Shaping a minibinder for a DUF4258 protein

The target is a DUF4258 domain-containing protein from Chromatiaceae, and the sequence used may be just one domain of it. Its binding site spans a helix ending at I23, L24 and K25, strands carrying I28, Y41, I43 and F59, and neighbouring polar loops.

Target sequence: MSSHAEEEMLDDNLERKDIENAILKGKIDKKMAHDERGTRYRIEGPVRDGRLIHVICRFRENSNLIIITVYAL

The starting design is a helical minibinder of 89 residues: MSEEEEKRNEEIGRASFRALMKLMKEARKIARKYMSKKEIMELHGEVFEEWFEAKAEVLKEEKDPEKAKKKIMSKVGEVLAEKIKEAMQ

The two are predicted to dock like this:
Amino acid sequence: MSSHAEEEMLDDNLERKDIENAILKGKIDKKMAHDERGTRYRIEGPVRDGRLIHVICRFRENSNLIIITVYAL
Amino acid sequence: MSEEEEKRNEEIGRASFRALMKLMKEARKIARKYMSKKEIMELHGEVFEEWFEAKAEVLKEEKDPEKAKKKIMSKVGEVLAEKIKEAMQ
């Protein structure tokens, strides 16, 4: 997870569990192509306190999922 | 949705997500023989997309967590195999 994403989580009072919950219960609502870094996905999903959040993520070639940024709507 | 149904769906989601990540890592070992770094990243994305779609479809019909996970992973595995097969051509 990037340090930018961690700052956004603190600003919006979000935890890693919130990100997991949004991915598990959410959906891909936007797909953004990139040249070198691969496709980015925007997942819109709920967190436990009832808010909807966006999770921006992509895959590395080593199969790791990278969380780029997170914000509440 | 009932609290019981929500907990069941969470269990299935977590279990299939763990299996998805494991499958991607294992498949990468084969895929990197035929695919570039960018192609592998796109493969992971496509399988990730299928995971969301398979979940939505399977959870409508299957209530048993083990069977639901198996069905989701079968759909995901088919996409993965098809894409690797295309790359081998």
């Amino acid at each position: 997870m990037s340090s930018h994403a961690e700052e956004e989580m603190l600003d919006d009072n979000l935890e890693r569990k919130d990100i997991e919950n949004a991915i598990l219960k959410g959906k891909i609502d936007k797909k953004m192509a990139h040249d070198e870094r691969g496709t980015r996905y925007r997942i819109e999903g709920p967190v436990r306190d009832g808010r909807l959040i966006h999770v921006i993520c992509r895959f590395r070639e080593n199969s790791n999922l990278i969380i780029i940024t997170v914000y509440a709507l | 949705m009932s609290e019981e149904e929500e907990k069941r769906n969470e269990e299935i989601g977590r279990a299939s997500f763990r299996a998805l990540m494991k499958l991607m890592k294992e498949a990468r070992k084969i895929a990197r023989k035929y695919m570039s770094k960018k192609e592998i990243m796109e493969l992971h994305g496509e399988v990730f997309e299928e995971w969301f779609e398979a979940k939505a479809e399977v959870l409508k019909e299957e209530k048993d967590p083990e069977k639901a996970k198996k069905k989701i992973m079968s759909k995901v595995g088919e996409v993965l195999a098809e894409k690797i097969k295309e790359a081998m051509q």

The structures here are modelled, so every effect on binding is a prediction rather than a measurement. Each round changes the binder and compares it with the current lead, initially the starting design.

1. How does H to F at position 44 affect complex formation? Prediction: binding is favoured, and this becomes the current lead. In the binder's second helix, histidine rests against target F59 and hydrogen-bonds to target S63. Phenylalanine gives up that bond but touches both residues and adds target E61. Binder M24 also loses its backbone bond to target S63, so the larger, nonpolar ring seems worth more than these polar links.

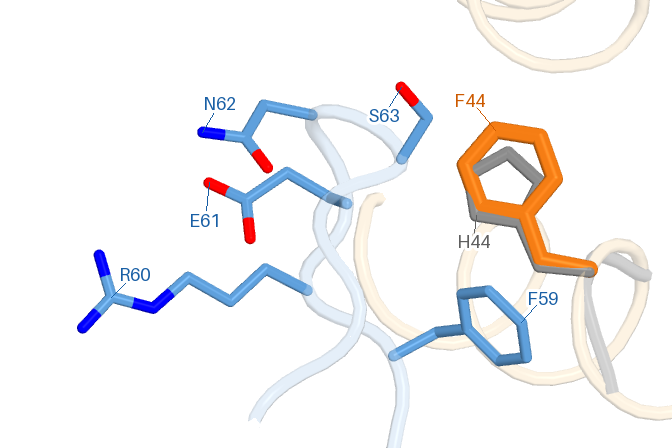
H to F at position 44 near target F59, E61 and S63, with the old side chain gray, the new one orange and target residues blue. Only one of the repeated predictions is pictured each time, with dashes for its possible hydrogen bonds; a bond that most other predictions lack is treated as absent in the text.

2. Could K to R at position 55 weaken the interaction? Prediction: unlikely; it should stay similar. This second-helix lysine hydrogen-bonds to the backbone of target L24, and arginine's broader tip also reaches the backbones of target I23 and G26. The extra bonds bring no clear benefit, and lysine stays.

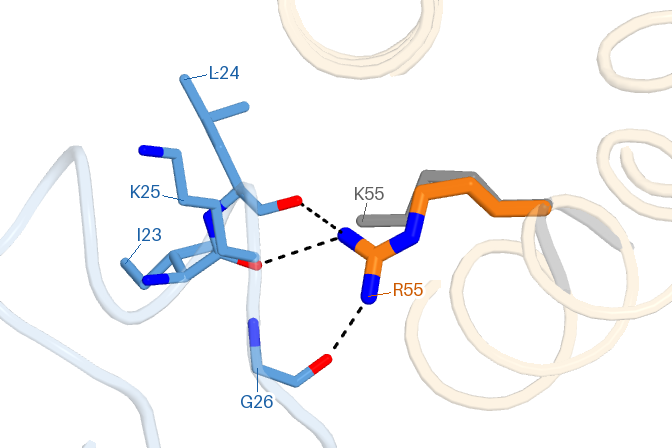
K to R at position 55 beside target I23, L24 and G26.

3. Does R to E at position 18 enhance binding? Prediction: no, binding is about the same, and the lead stands. Neither side chain makes steady contact with the target from this spot in the first helix, which probably explains why reversing the charge matters so little.

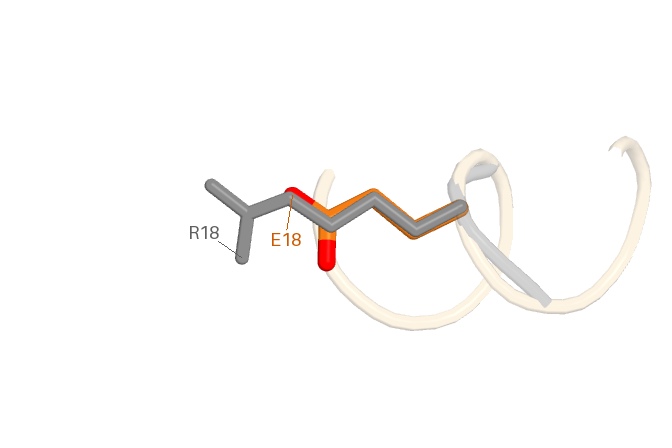
R to E at position 18, with no target residue close enough to draw.

4. With F to E at position 52, does the binder become less sticky? Prediction: yes, much less, and the change is dropped. From the second helix, phenylalanine covers target I23, G26, K27, I28 and I43. Glutamate keeps only target K27 and I28, hydrogen-bonding to the latter's backbone. A charged group is probably a poor substitute for a ring among these isoleucines.

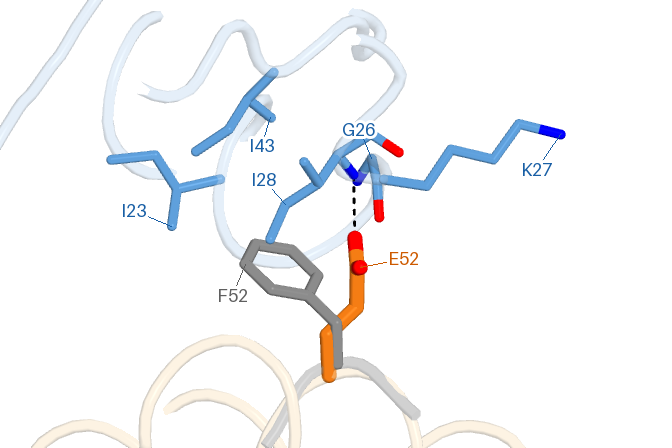
F to E at position 52 among target I23, I28 and I43.

5. What do M to A at position 24, K to R at 55 and E to S at 82 do to complex formation? Prediction: they leave it essentially unaffected, and none is kept. Shortening the first-helix methionine removes its contact with target F59, and alanine only grazes target S63. Arginine repeats its backbone bonds, while position 82, in the third helix, has no steady target contact.

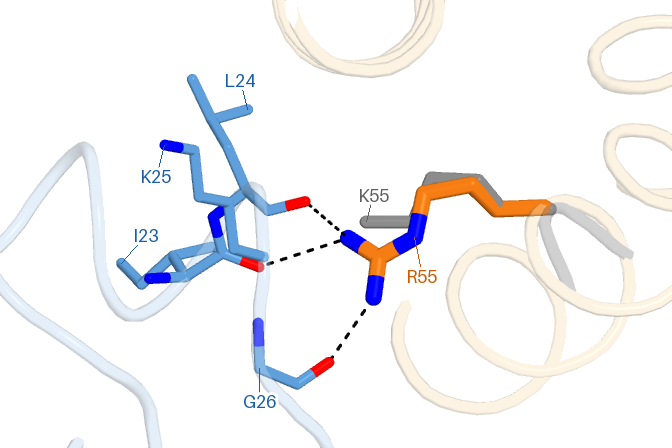
K to R at position 55 near target I23, L24 and G26.

6. Could F to L at position 17, K to P at 37 and F to I at 48 weaken the interaction? Prediction: yes, greatly, so the lead stands. In the first helix, a firm contact with target L24 fades to a graze. In the second, proline still meets target E61, while isoleucine keeps target F59 but loses I43. Smaller side chains may cover the surface poorly, and proline can disturb a helix, but no single cause is isolated.

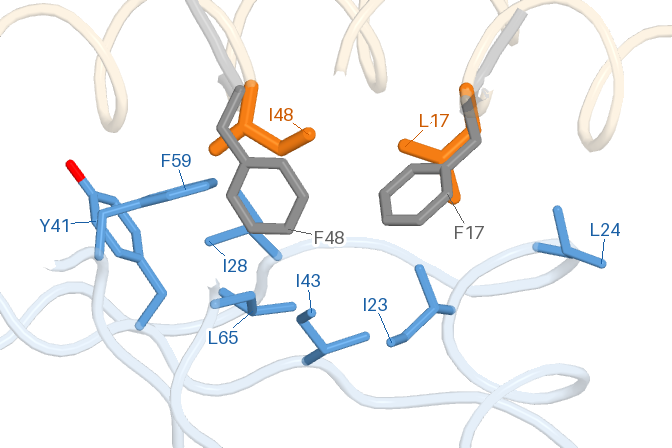
F to I at position 48 and F to L at 17, with target L24, I43 and F59.

7. Do K to Q at position 37, I to L at 40 and F to Y at 48 enhance binding? Prediction: no, they reduce it sharply and are discarded. Positions 37 and 40 still touch target E61, and tyrosine adds target L65 to I43 and F59. Binder M41 loses target F59, and binder F52 loses target I23. A hydroxyl in greasy surroundings, or the lost positive charge near target E61, could be costly, but the contacts don't settle it.

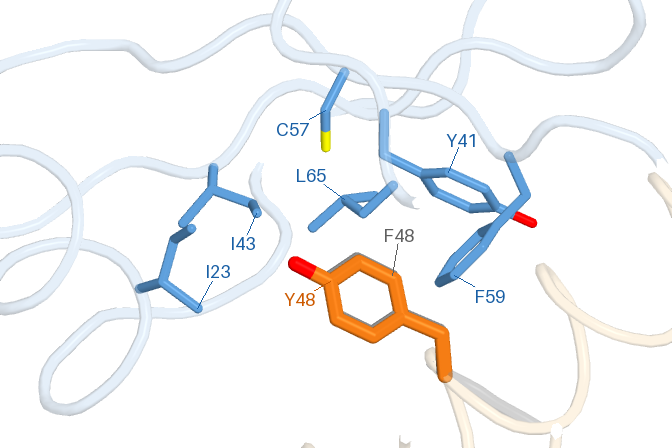
F to Y at position 48 near target I43, F59 and L65.

8. With G to A at position 13, I to L at 40 and K to R at 55, does the binder become less sticky? Prediction: no, it becomes stickier, and all three enter the current lead. In the first helix, alanine sits against target L24, which glycine only brushed. Leucine keeps target E61, arginine makes its backbone bonds, and binder F48 gains target Y41 and L65. Alanine's methyl group and helix preference may help, but no change can take sole credit, and arginine alone was neutral.

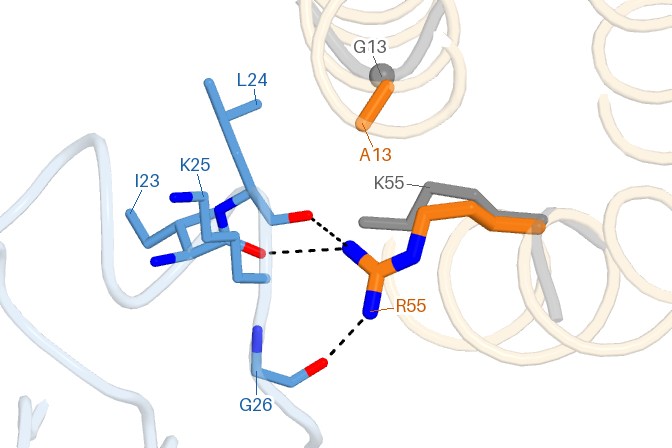
G to A at position 13 and K to R at 55, with target I23, L24 and G26.

9. How does F to M at position 48 affect complex formation? Prediction: it makes little difference, and phenylalanine stays. Methionine retains target Y41, F59 and L65 but loses I43 and C57, while binder M41 and F52 regain their earlier contacts. A flexible nonpolar chain can apparently stand in for the ring.

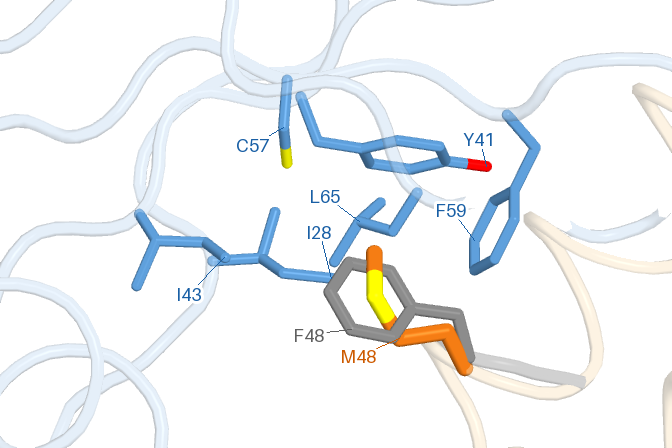
F to M at position 48 among target Y41, F59 and L65.

10. Could E to V at position 10, R to Y at 28 and E to A at 46 weaken the interaction? Prediction: unlikely; it should hold steady, leaving the lead as it is. In the first helix, valine touches target K25 without glutamate's salt bridge, and tyrosine lies against target E61 and N62 without arginine's bond to the E61 backbone. Position 46 only skims target Y41 either way. These polar links look replaceable.

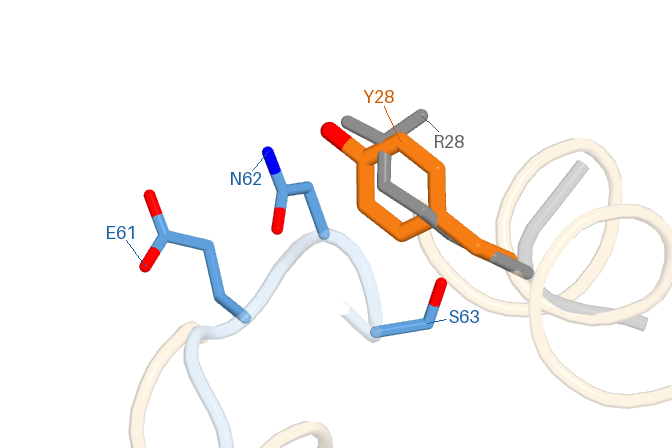
R to Y at position 28 beside target E61 and N62.

11. Do E to D at position 10, R to D at 28 and F to L at 52 enhance binding? Prediction: no, binding falls steeply, and none is kept. D10 preserves the salt bridge to target K25, but D28 loses the backbone bond to target E61. Leucine keeps only target I28, giving up G26, K27 and I43. Round 4 makes the missing ring a suspect, though the added negative charge near target E61 may contribute.

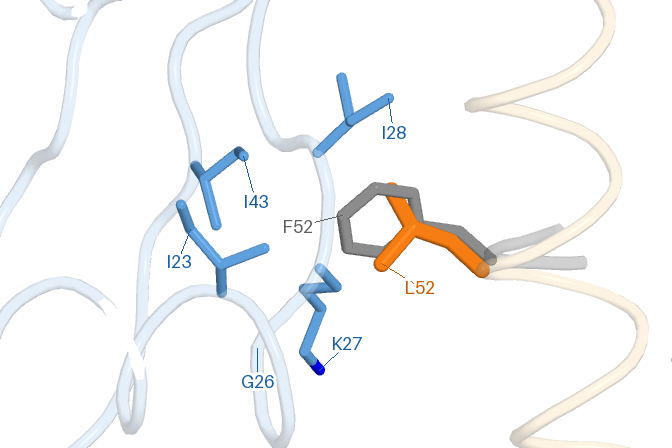
F to L at position 52 near target G26, K27, I28 and I43.

12. With K to Q at position 38, does the binder become less sticky? Prediction: no, about equally sticky, so lysine stays. This second-helix residue trades a hydrogen bond to the backbone of target D35 for one to target E36. Either polar side chain seems to suit the loop.

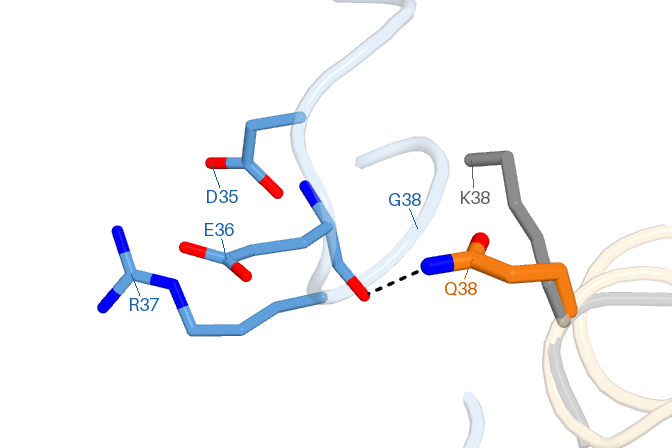
K to Q at position 38 beside target D35 and E36.

13. What does E to Y at position 49 do to complex formation? Prediction: very little, and the lead stands. From the second helix, glutamate forms a salt bridge with target K31 and a hydrogen bond with target Y41. Tyrosine loses both but still leans on target I28 and K31, where its ring may compensate.

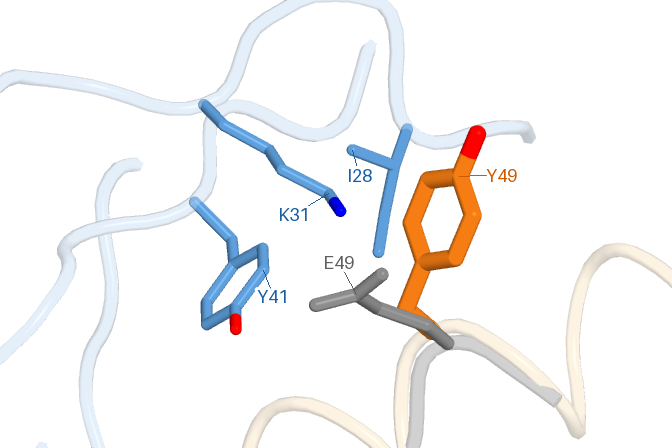
E to Y at position 49 near target I28, K31 and Y41.

14. Could E to D at position 10, M to A at 24 and E to M at 50 weaken the interaction? Prediction: unlikely; it should remain comparable, and none is adopted. Aspartate keeps the salt bridge to target K25, alanine again loses target F59, and position 50 has no steady target contact. This suggests that D10 is not the main problem in round 11.

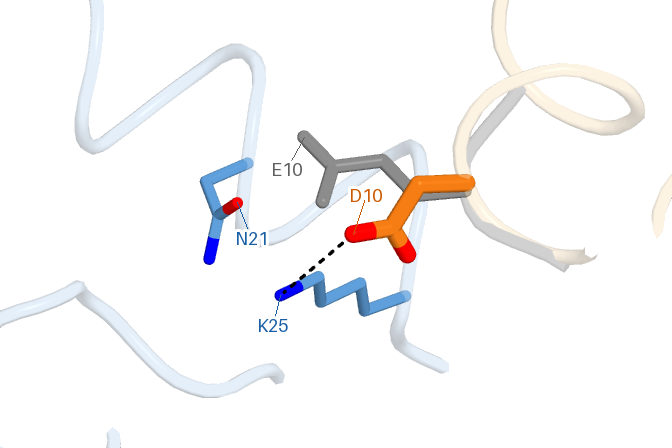
E to D at position 10 beside target N21 and K25.

15. Does R back to K at position 55 enhance binding? Prediction: no, it is essentially unaltered, and arginine stays. Lysine bonds only to the backbone of target L24, dropping I23 and G26. The gain in round 8 therefore probably owes more to position 13, position 40 or both.

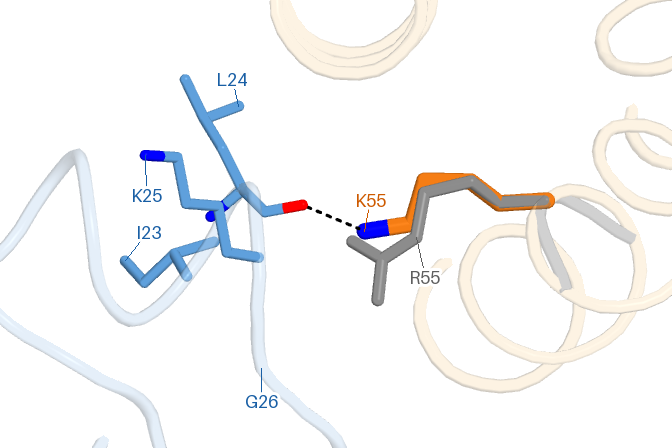
R to K at position 55 near target I23, L24 and G26.

16. With F to Y at position 44, does the binder become less sticky? Prediction: no, it is about as sticky, and phenylalanine stays. Tyrosine keeps the ring's contacts, adds target N62 and hydrogen-bonds to the backbone of target E61. The shared six-membered ring seems to be what counts.

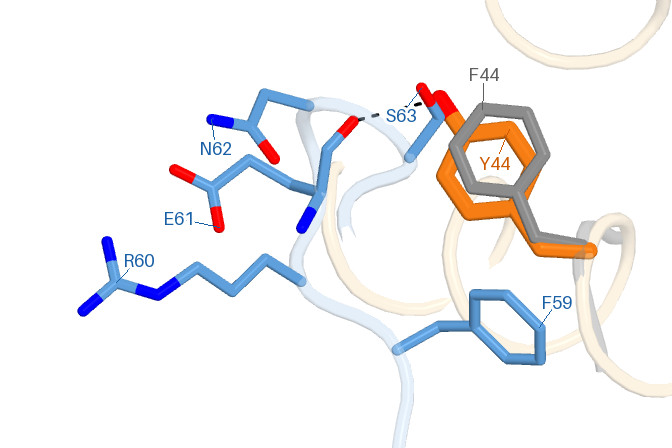
F to Y at position 44 beside target F59, E61, N62 and S63.

17. How do F to Y at position 17, R to M at 28 and M to K at 41 affect complex formation? Prediction: it is roughly unchanged, and the lead stands. Tyrosine keeps target I23 and L24, while methionine keeps target N62 but loses the bond to E61. In the second helix, lysine gives up target R37 and bonds to the backbone of target E36, but nears the like-charged target R58. Gains and losses may cancel.

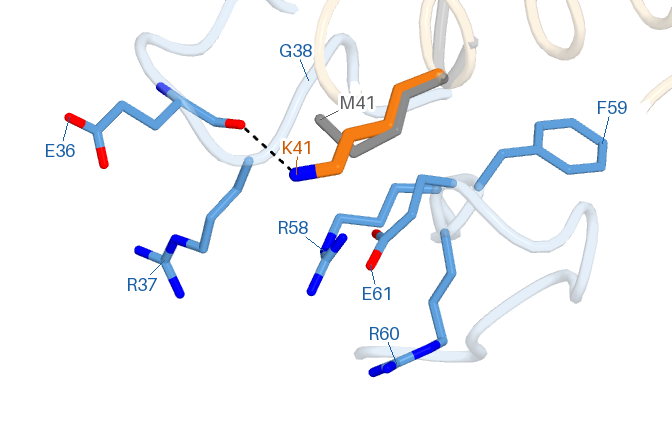
M to K at position 41 near target E36, R58, R60 and E61.

The best design overall comes from round 8 and carries A13, L40, F44 and R55. It is predicted to bind far better than the start, with a confidently modelled interface.

Final sequence: MSEEEEKRNEEIARASFRALMKLMKEARKIARKYMSKKELMELFGEVFEEWFEARAEVLKEEKDPEKAKKKIMSKVGEVLAEKIKEAMQ

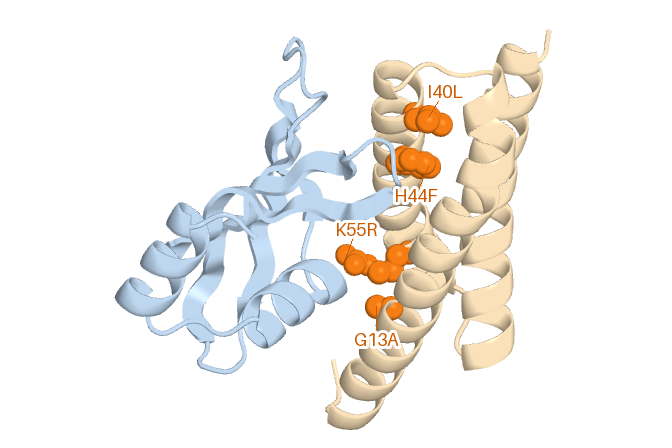
The final complex, with the target pale blue, the binder pale orange and side chains that differ from the start as orange spheres.

So what does this target want? The predictions favour large nonpolar side chains along the binder's second helix: phenylalanine at 52 over target I28 and I43, phenylalanine or methionine at 48 against target Y41, F59 and L65, and phenylalanine or tyrosine at 44 beside target F59 and E61. Alanine at 13, against target L24, and leucine at 40, by target E61, are favoured as a pair, while lysine or arginine serves at 55. Binder positions 10, 38 and 49 tolerate other side chains, and extra hydrogen bonds alone bring little predicted gain.

The predictions argue most clearly against glutamate at 52. Leucine at 52 or 17, isoleucine or tyrosine at 48, aspartate at 28, and proline or glutamine at 37 also deserve caution, though each appears only alongside other changes.